User: The target is an FR47-like protein from Lachnoanaerobaculum: MKGHAHFFAWRDGEIIGDVSLSGLPRRMNHRAELGITVLKSEWNKGLGSRLLKMAIEYAKSHGIEIINLEVRSDNFRAIHVYEKFGFRKIGTSFAYFKIGDSYIDFDIIYLDLR

The starting design is an 86-residue minibinder: MSWRPRFLVEVAVRRAAAGPPSDDDDDAGRFYVTSLAPSEEEAEETLALFKSAFGDHIESSSIRRISREEAKQFARATEESLKKLQ

Computed backbone of the complex, before any changes:
Amino acid sequence: MKGHAHFFAWRDGEIIGDVSLSGLPRRMNHRAELGITVLKSEWNKGLGSRLLKMAIEYAKSHGIEIINLEVRSDNFRAIHVYEKFGFRKIGTSFAYFKIGDSYIDFDIIYLDLR
Amino acid sequence: MSWRPRFLVEVAVRRAAAGPPSDDDDDAGRFYVTSLAPSEEEAEETLALFKSAFGDHIESSSIRRISREEAKQFARATEESLKKLQ
């Protein structure tokens, strides 16, 4: 499918990280959503940055001009990585998740590849 | 239209050079990066992306045609492992 990719990193038969890119349909097909997860024991070893680089390169080669994602507002480590790659904050989606009686805010960020 | 994976793209990657050497060289440093592709052309594009992202840390690479059963096995293994991640 155009604008769709999923890459997995494995150690000892278990996934230690993954990245996905999901293109939007029709008149939004210049846009994609990005998801990335890295196992906590693998943080700060460069895996997340390399997975992100792969997804961005894929996006460029497949006509994606805007990459969008949401990240927990308190995930300062991930936000720092995204900022290094040029992601910019649009705003905050307050109470994006409700878990029990608690609310979790998300930052809405994007990368403009134009 | 039915999207079906027909190829497994895989690279073996040595631990990133930015980190210190591990006490357990092979176990601490090696991991694999994979993706499924529906065509040889897309598999070659994916391999190029892996080479761009991991560069000189790649110890081996392969593109392998897979059967429907192998694709199902990979999907099940992926799903099972992702449950443990979350």

Where do they meet?

Expert: The site spans target strands carrying Phe7, Phe8, Trp10 and Ile15, and a helical face carrying Arg50, Met54, Glu57 and Tyr58. The binder pairs its second strand with the target's sheet, flanked by its two helices. All structures and effects here are predicted, and none is measured.

User: Each trial builds on the best design so far, the baseline. Does the binder replacement Y32T enhance binding?

Expert: No, predicted binding is about the same, so the baseline stays. Tyrosine and threonine both pair with target Trp10 through the backbone, which suggests the ring adds little.

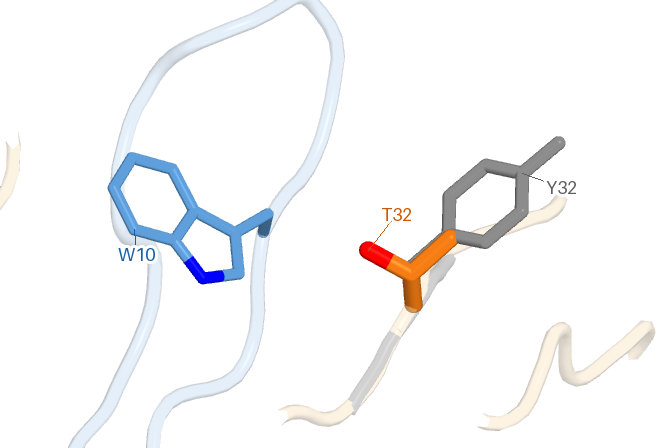
Y32T beside target Trp10, with the old side chain gray, the new one orange and target residues blue. Throughout, dashed lines are the polar contacts of just the one model drawn; the text counts only contacts that most of the models share.

User: Consider L49I. Does it raise, lower or preserve binding?

Expert: It raises predicted binding and becomes the baseline. In the binder's first helix, Leu49 rests against target Phe7, Glu57 and Tyr58; isoleucine trades Phe7 for Met54. Binder Val33 also reaches Met54, and binder Glu42 gains a hydrogen bond to target His62. Branching nearer the backbone may fit this hydrophobic patch better.

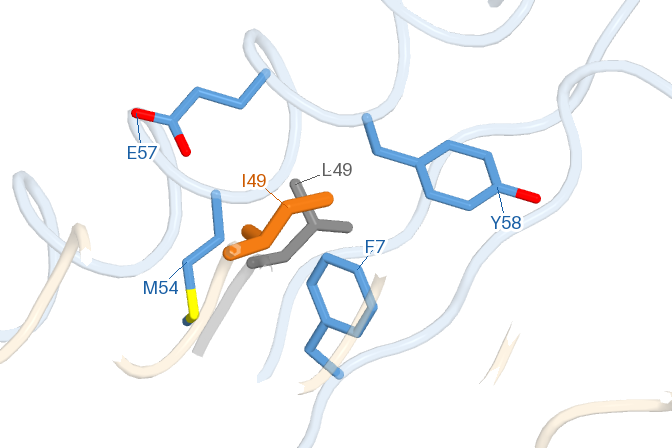
L49I with target Phe7, Met54, Glu57 and Tyr58.

User: Does A28E weaken the interaction?

Expert: No, the modelled interaction is essentially unaffected, and the replacement is not kept. This loop position hydrogen-bonds to target Arg11 through its backbone either way, and the added carboxylate forms no salt bridge.

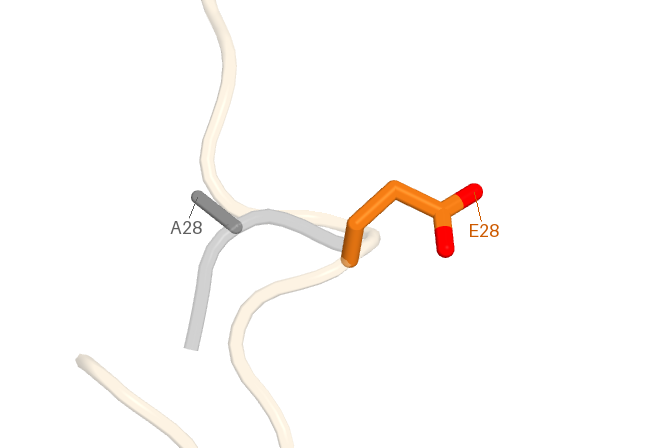
A28E, with no target residue near enough to draw.

User: Predict the effect of A16K, T34S, F74Y and L82T on complex formation.

Expert: They are predicted to leave it about the same, so none is kept. Binder position 16 stays off the interface. Ser34 retains threonine's hydrogen bonds to target Phe8 and Trp10 but loses the packing against Trp10. In the second helix, Tyr74 also loses Trp10, while Thr82 gives up target Ile15 and only grazes Phe8 and Asp18. Binder Ser81 loses its hydrogen bonds, though binder Phe31 gains contact with target Arg11.

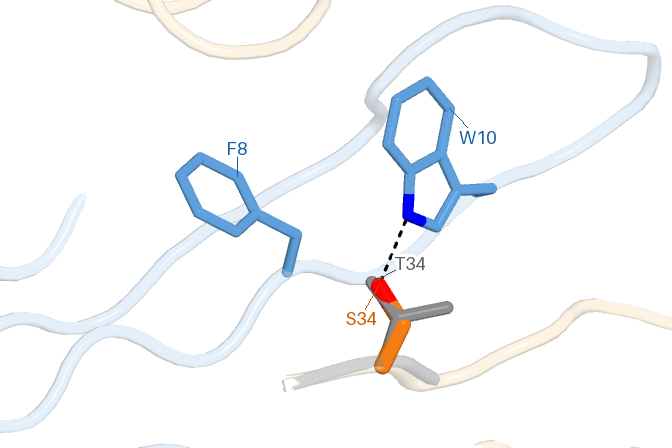
T34S with target Phe8 and Trp10.

User: Does the variant with R30M, F54L, F74Y and L85I bind more strongly?

Expert: No, predicted binding is essentially unaltered, and the baseline stands. Binder Met30 loses arginine's backbone hydrogen bond to target Arg11. Leu54 keeps target Arg50 but leaves Met54, and Tyr74 again touches Phe8 without Trp10. Ile85 covers target Thr37 and Leu39 as leucine does, so either aliphatic shape seems acceptable there.

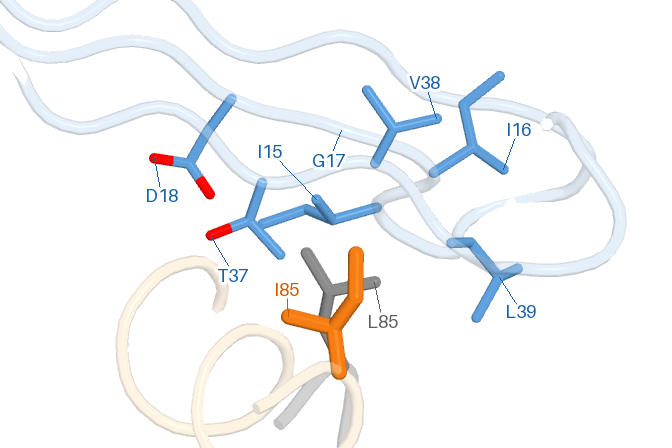
L85I with target residues including Thr37 and Leu39.

User: Consider R30I, F31L, E42H and L85R. Which way does binding move?

Expert: Predicted binding drops sharply, and the set is discarded. Binder Ile30 loses the backbone bond to target Arg11, Leu31 exchanges target Leu47 for Trp10, and His42 loses the hydrogen bond to target His62. Arg85 leaves target Thr37 but touches Ile15 and forms a salt bridge with Asp18. Lost hydrophobic cover may outweigh that bridge, though no replacement is isolated.

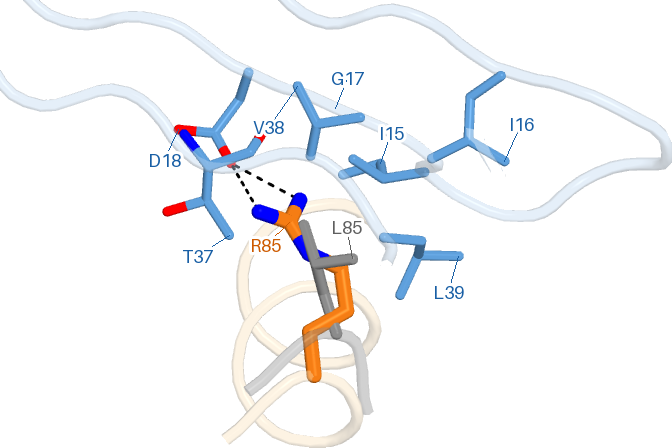
L85R with target residues including Ile15, Asp18, Thr37 and Leu39.

User: Do A16S, R30V, E45Q and S81Q weaken the interaction?

Expert: No, it is predicted to change little, and the baseline holds. Binder Ser16 makes no lasting contact, Gln45 skims target His62 as glutamate does, and Val30 loses the Arg11 bond, which again looks dispensable. Gln81 keeps serine's hydrogen bond to the target Ile15 backbone and swaps the one to Glu14 for the Gly13 backbone, so either polar side chain finds partners.

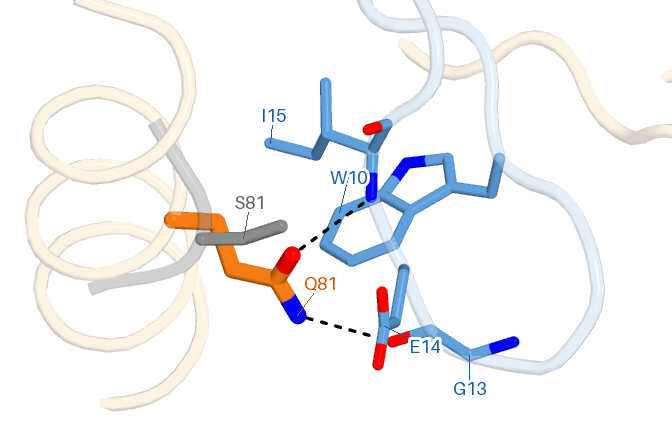
S81Q with target Trp10, Gly13, Glu14 and Ile15.

User: What does Y32I do to complex formation?

Expert: Complex formation is predicted to be disfavoured, so Tyr32 stays. The backbone pairing with target Trp10 survives, but binder Glu42 and Ser52 lose hydrogen bonds to target His62 and Glu57. The local contacts don't explain why isoleucine fares worse than threonine, which is also beta-branched.

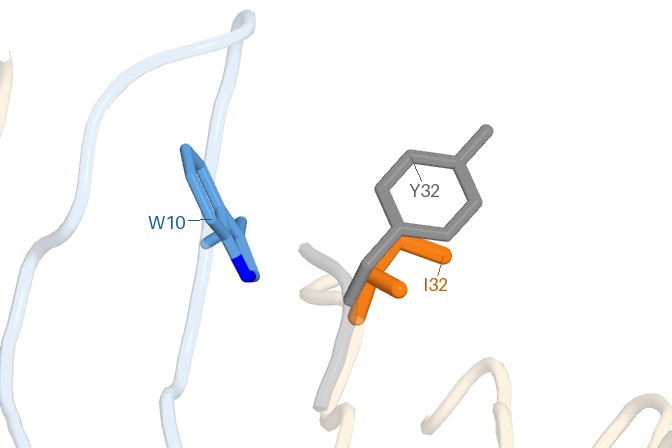
Y32I beside target Trp10.

User: Do Y32T, T34S, H57E and T78A together enhance binding?

Expert: Yes, they enhance predicted binding, and all four enter the baseline. In a binder loop, His57 has no stable partner, whereas Glu57 forms a salt bridge with target Arg50. Ala78 keeps target Phe8 and trades Ile15 for Trp10. Thr32 and Ser34 preserve the strand pairing, and Ser34 still hydrogen-bonds to Trp10, with less packing. The new charge pair is a plausible contributor, but this trial cannot assign credit.

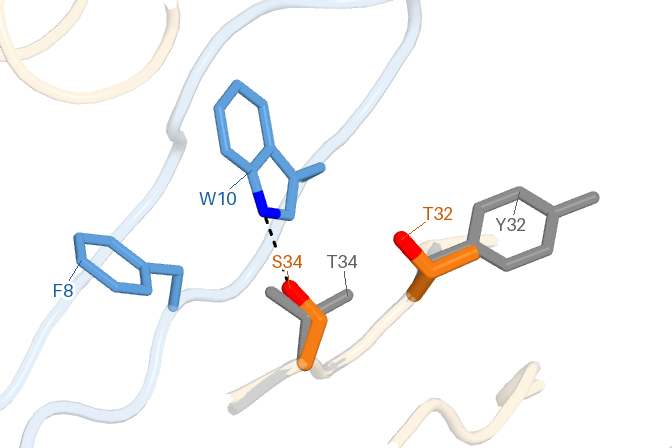
T34S and Y32T with target Phe8 and Trp10.

User: Consider A28L, G29Y, T32W and S34F. Is binding raised, lowered or preserved?

Expert: It is greatly lowered in the prediction, so none is kept. Binder Tyr29 reaches target Arg11, Glu42 and Lys45, which glycine largely misses, and Trp32 and Phe34 lean on target Trp10. However, Phe34 cannot make serine's side-chain hydrogen bond, Leu28 loses the backbone bond to Arg11, and binder Arg15 loses its salt bridge with target Glu42. The added bulk may displace neighbouring parts of the binder.

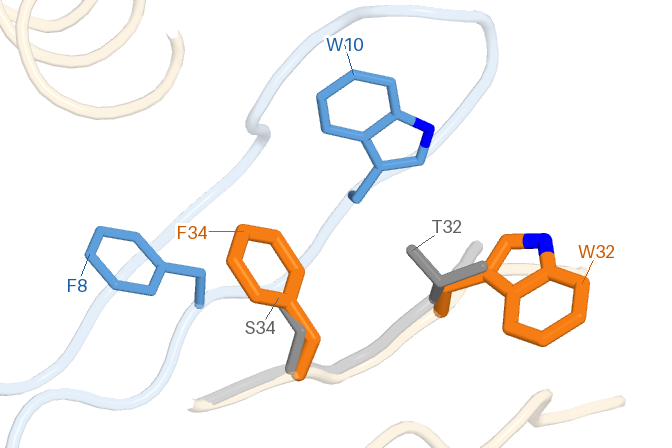
S34F and T32W with target Phe8 and Trp10.

User: Do R15Q, E57Q, F74L and A78V loosen the interaction?

Expert: Yes, they weaken the predicted interaction and are dropped. The neutral glutamines lose the binder's salt bridges to target Glu42 and Arg50, although Gln15 also escapes the like charges of target Arg11 and Lys45. Leu74 loses the ring's contacts with target Phe8 and Trp10, while Val78 adds Ile15. Lost charge pairing and lost aromatic packing could both contribute.

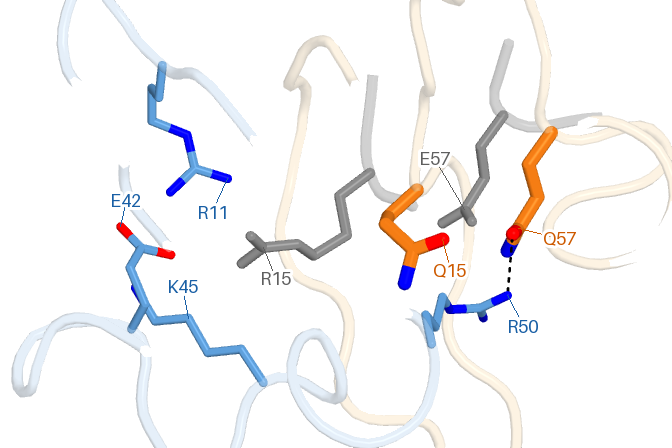
R15Q and E57Q with target Arg11, Glu42, Lys45 and Arg50.

User: Predict the outcome of Q86R on complex formation.

Expert: It is predicted to leave complex formation essentially unaffected, so Gln86 remains. Glutamine at the binder's C-terminus has no steady partner, while arginine forms a salt bridge with target Asp18. A charge pair on a mobile chain end may gain little over contact with water.

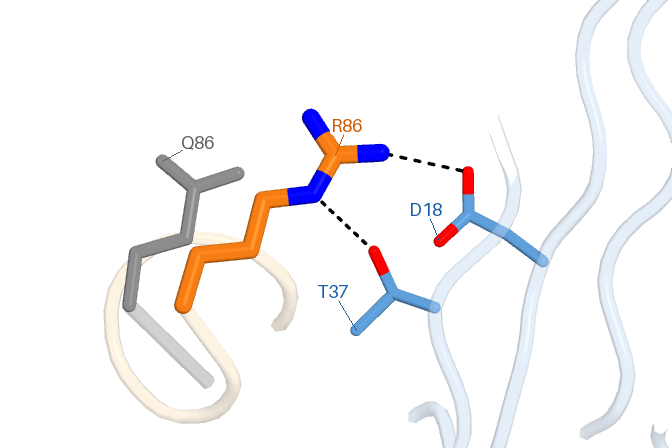
Q86R with target Asp18 and Thr37.

User: Does S52N enhance binding?

Expert: No, computed binding is about the same, and Ser52 stays. Both residues hydrogen-bond to target Glu57 and, through the backbone, to Lys53. Asparagine adds some packing against Glu57 but seems to do the same polar job.

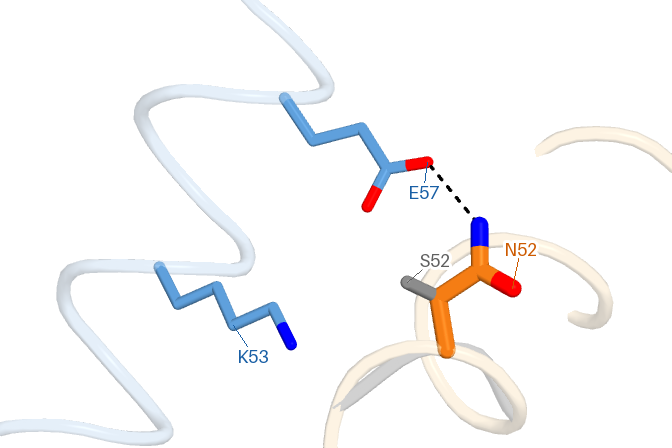
S52N with target Lys53 and Glu57.

User: Consider F31Y, S34M, I49K and K84N. What happens to binding?

Expert: Predicted binding falls steeply, and the baseline is retained. Binder Tyr31 keeps phenylalanine's contacts with target Ile16 and Leu47. Met34 exchanges the hydrogen bond to Trp10 for packing, and Asn84 loses the salt bridge to target Glu14. Lys49 gains a hydrogen bond to target Ser61 but leaves Met54, as does binder Val33. A charge probably suits that hydrophobic patch poorly, though the blame may be shared.

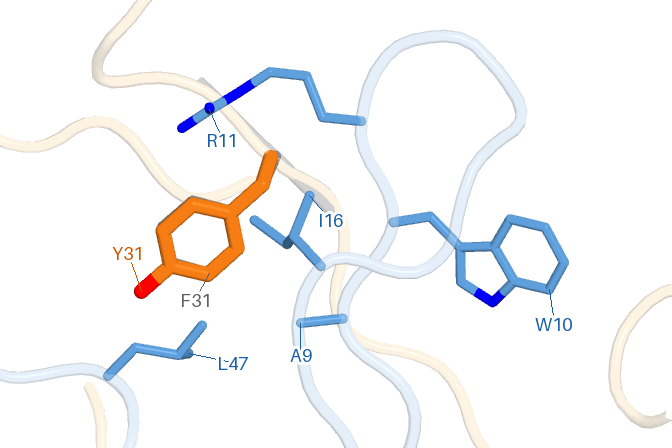
F31Y with target Ala9, Trp10, Arg11, Ile16 and Leu47.

User: Do S2N, W3P, P20G and E45I weaken the interaction?

Expert: No, the modelled interaction hardly changes, and they are not carried forward. Binder loop positions 2 and 20 stay clear of the target. Pro3 loses tryptophan's contact with target Met1, and Ile45 loses glutamate's hydrogen bond to target Ser61. Both contacts appear peripheral.

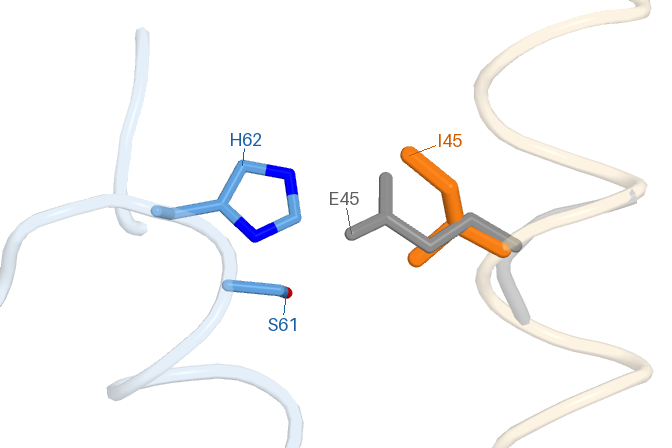
E45I with target Ser61 and His62.

User: How does E42D affect complex formation?

Expert: It is predicted to have little effect, so binder Glu42 stays. Glutamate touches and hydrogen-bonds to target His62, while the shorter aspartate does both with target Tyr58. One polar partner apparently substitutes for the other.

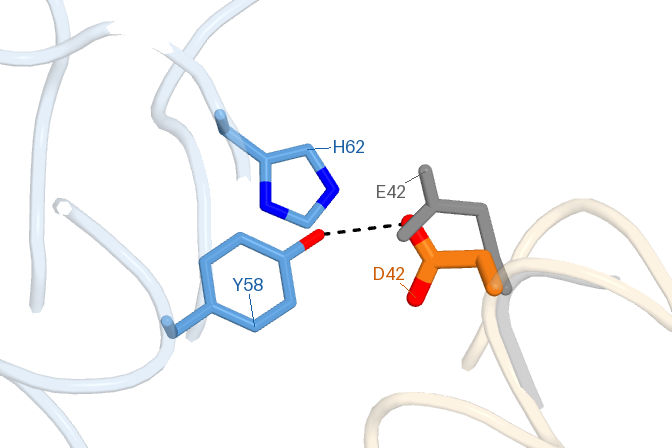
E42D with target Tyr58 and His62.

User: Does combining R15K, T32G, E42D and E57D enhance binding?

Expert: No, it greatly reduces predicted binding and is set aside. Binder Asp57 keeps the bridge to target Arg50, but Lys15 loses the one to target Glu42, and Asp42 now has no stable partner. Gly32 still pairs with target Trp10, yet binder Phe31 loses target Ile16 and Ile49 loses target Glu57. Glycine's flexibility may unsettle the strand, although it is not tested alone.

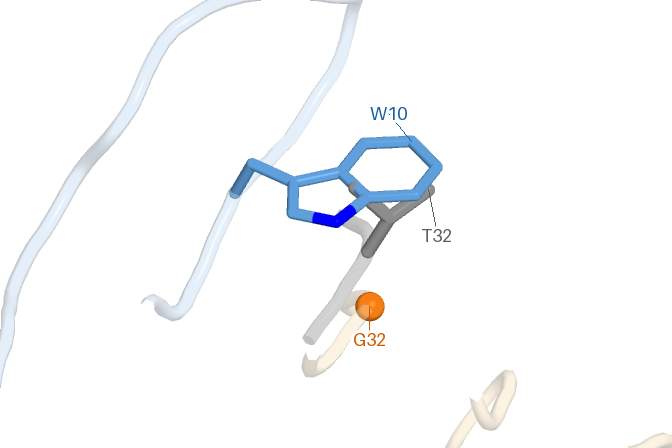
T32G beside target Trp10.

User: Consider E45L, A53F, L82K and L85Y. Do they raise, lower or preserve binding?

Expert: They lower predicted binding by a wide margin, so the baseline stands. Binder Leu45 trades the hydrogen bond to target Ser61 for contact with His62. Phe53 keeps target Met54 and adds Lys53 but loses alanine's backbone bond to Arg50. Lys82 and Tyr85 both give up target Ile15, and binder Arg15 loses its salt bridge. Crowding at position 53 and uncovering Ile15 are possible causes.

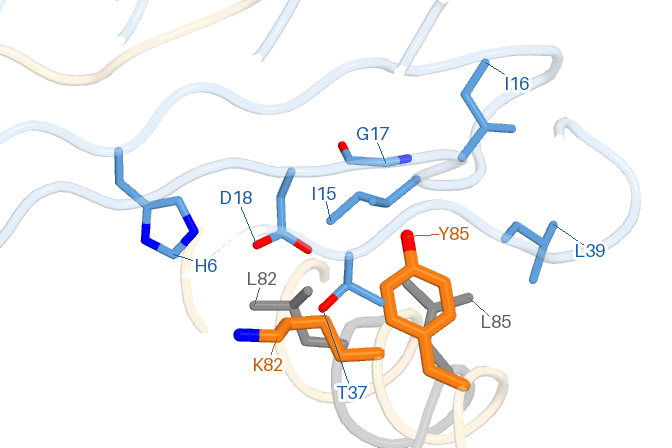
L85Y and L82K with target residues including Ile15, Asp18, Thr37 and Leu39.

User: Which design is best overall?

Expert: The one carrying Y32T, T34S, L49I, H57E and T78A. Its interface is modelled with confidence, and it is predicted to bind far better than the start.

Its sequence is: MSWRPRFLVEVAVRRAAAGPPSDDDDDAGRFTVSSLAPSEEEAEETLAIFKSAFGDEIESSSIRRISREEAKQFARAAEESLKKLQ

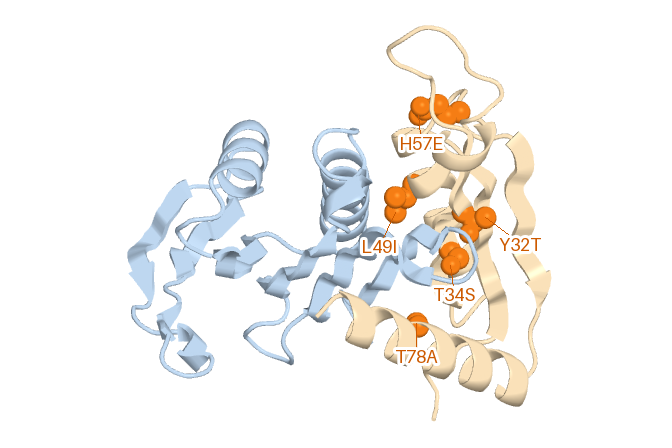
The final complex, with the target pale blue, the binder pale orange and side chains that differ from the start as orange spheres.

User: What does this target want from a binder?

Expert: The predictions favour a strand paired with target Phe8 and Trp10, with threonine or tyrosine at binder position 32 and a small hydroxyl side chain at 34. Hydrophobic residues flank it. Binder Ile49, the one isolated gain, joins Val33, Phe50, Ala53 and Phe54 around target Met54, while Phe31 meets target Ile16 and Leu47. Binder Phe74 and Ala78 cover target Phe8 and Trp10, and Leu82 and Leu85 cover Ile15.

Around this core, the favoured design pairs binder Glu57, Arg15 and Lys84 with target Arg50, Glu42 and Glu14, respectively. Binder positions 42, 52 and 81 accept more than one polar side chain, and extra charge at 28 or 86 brings no predicted gain.

The predictions argue against isoleucine at 32. Less certainly, since these come in groups, they discourage glycine at 32, bulk at 34 or 53, replacing Arg15, and charged side chains at 49, 82 or 85.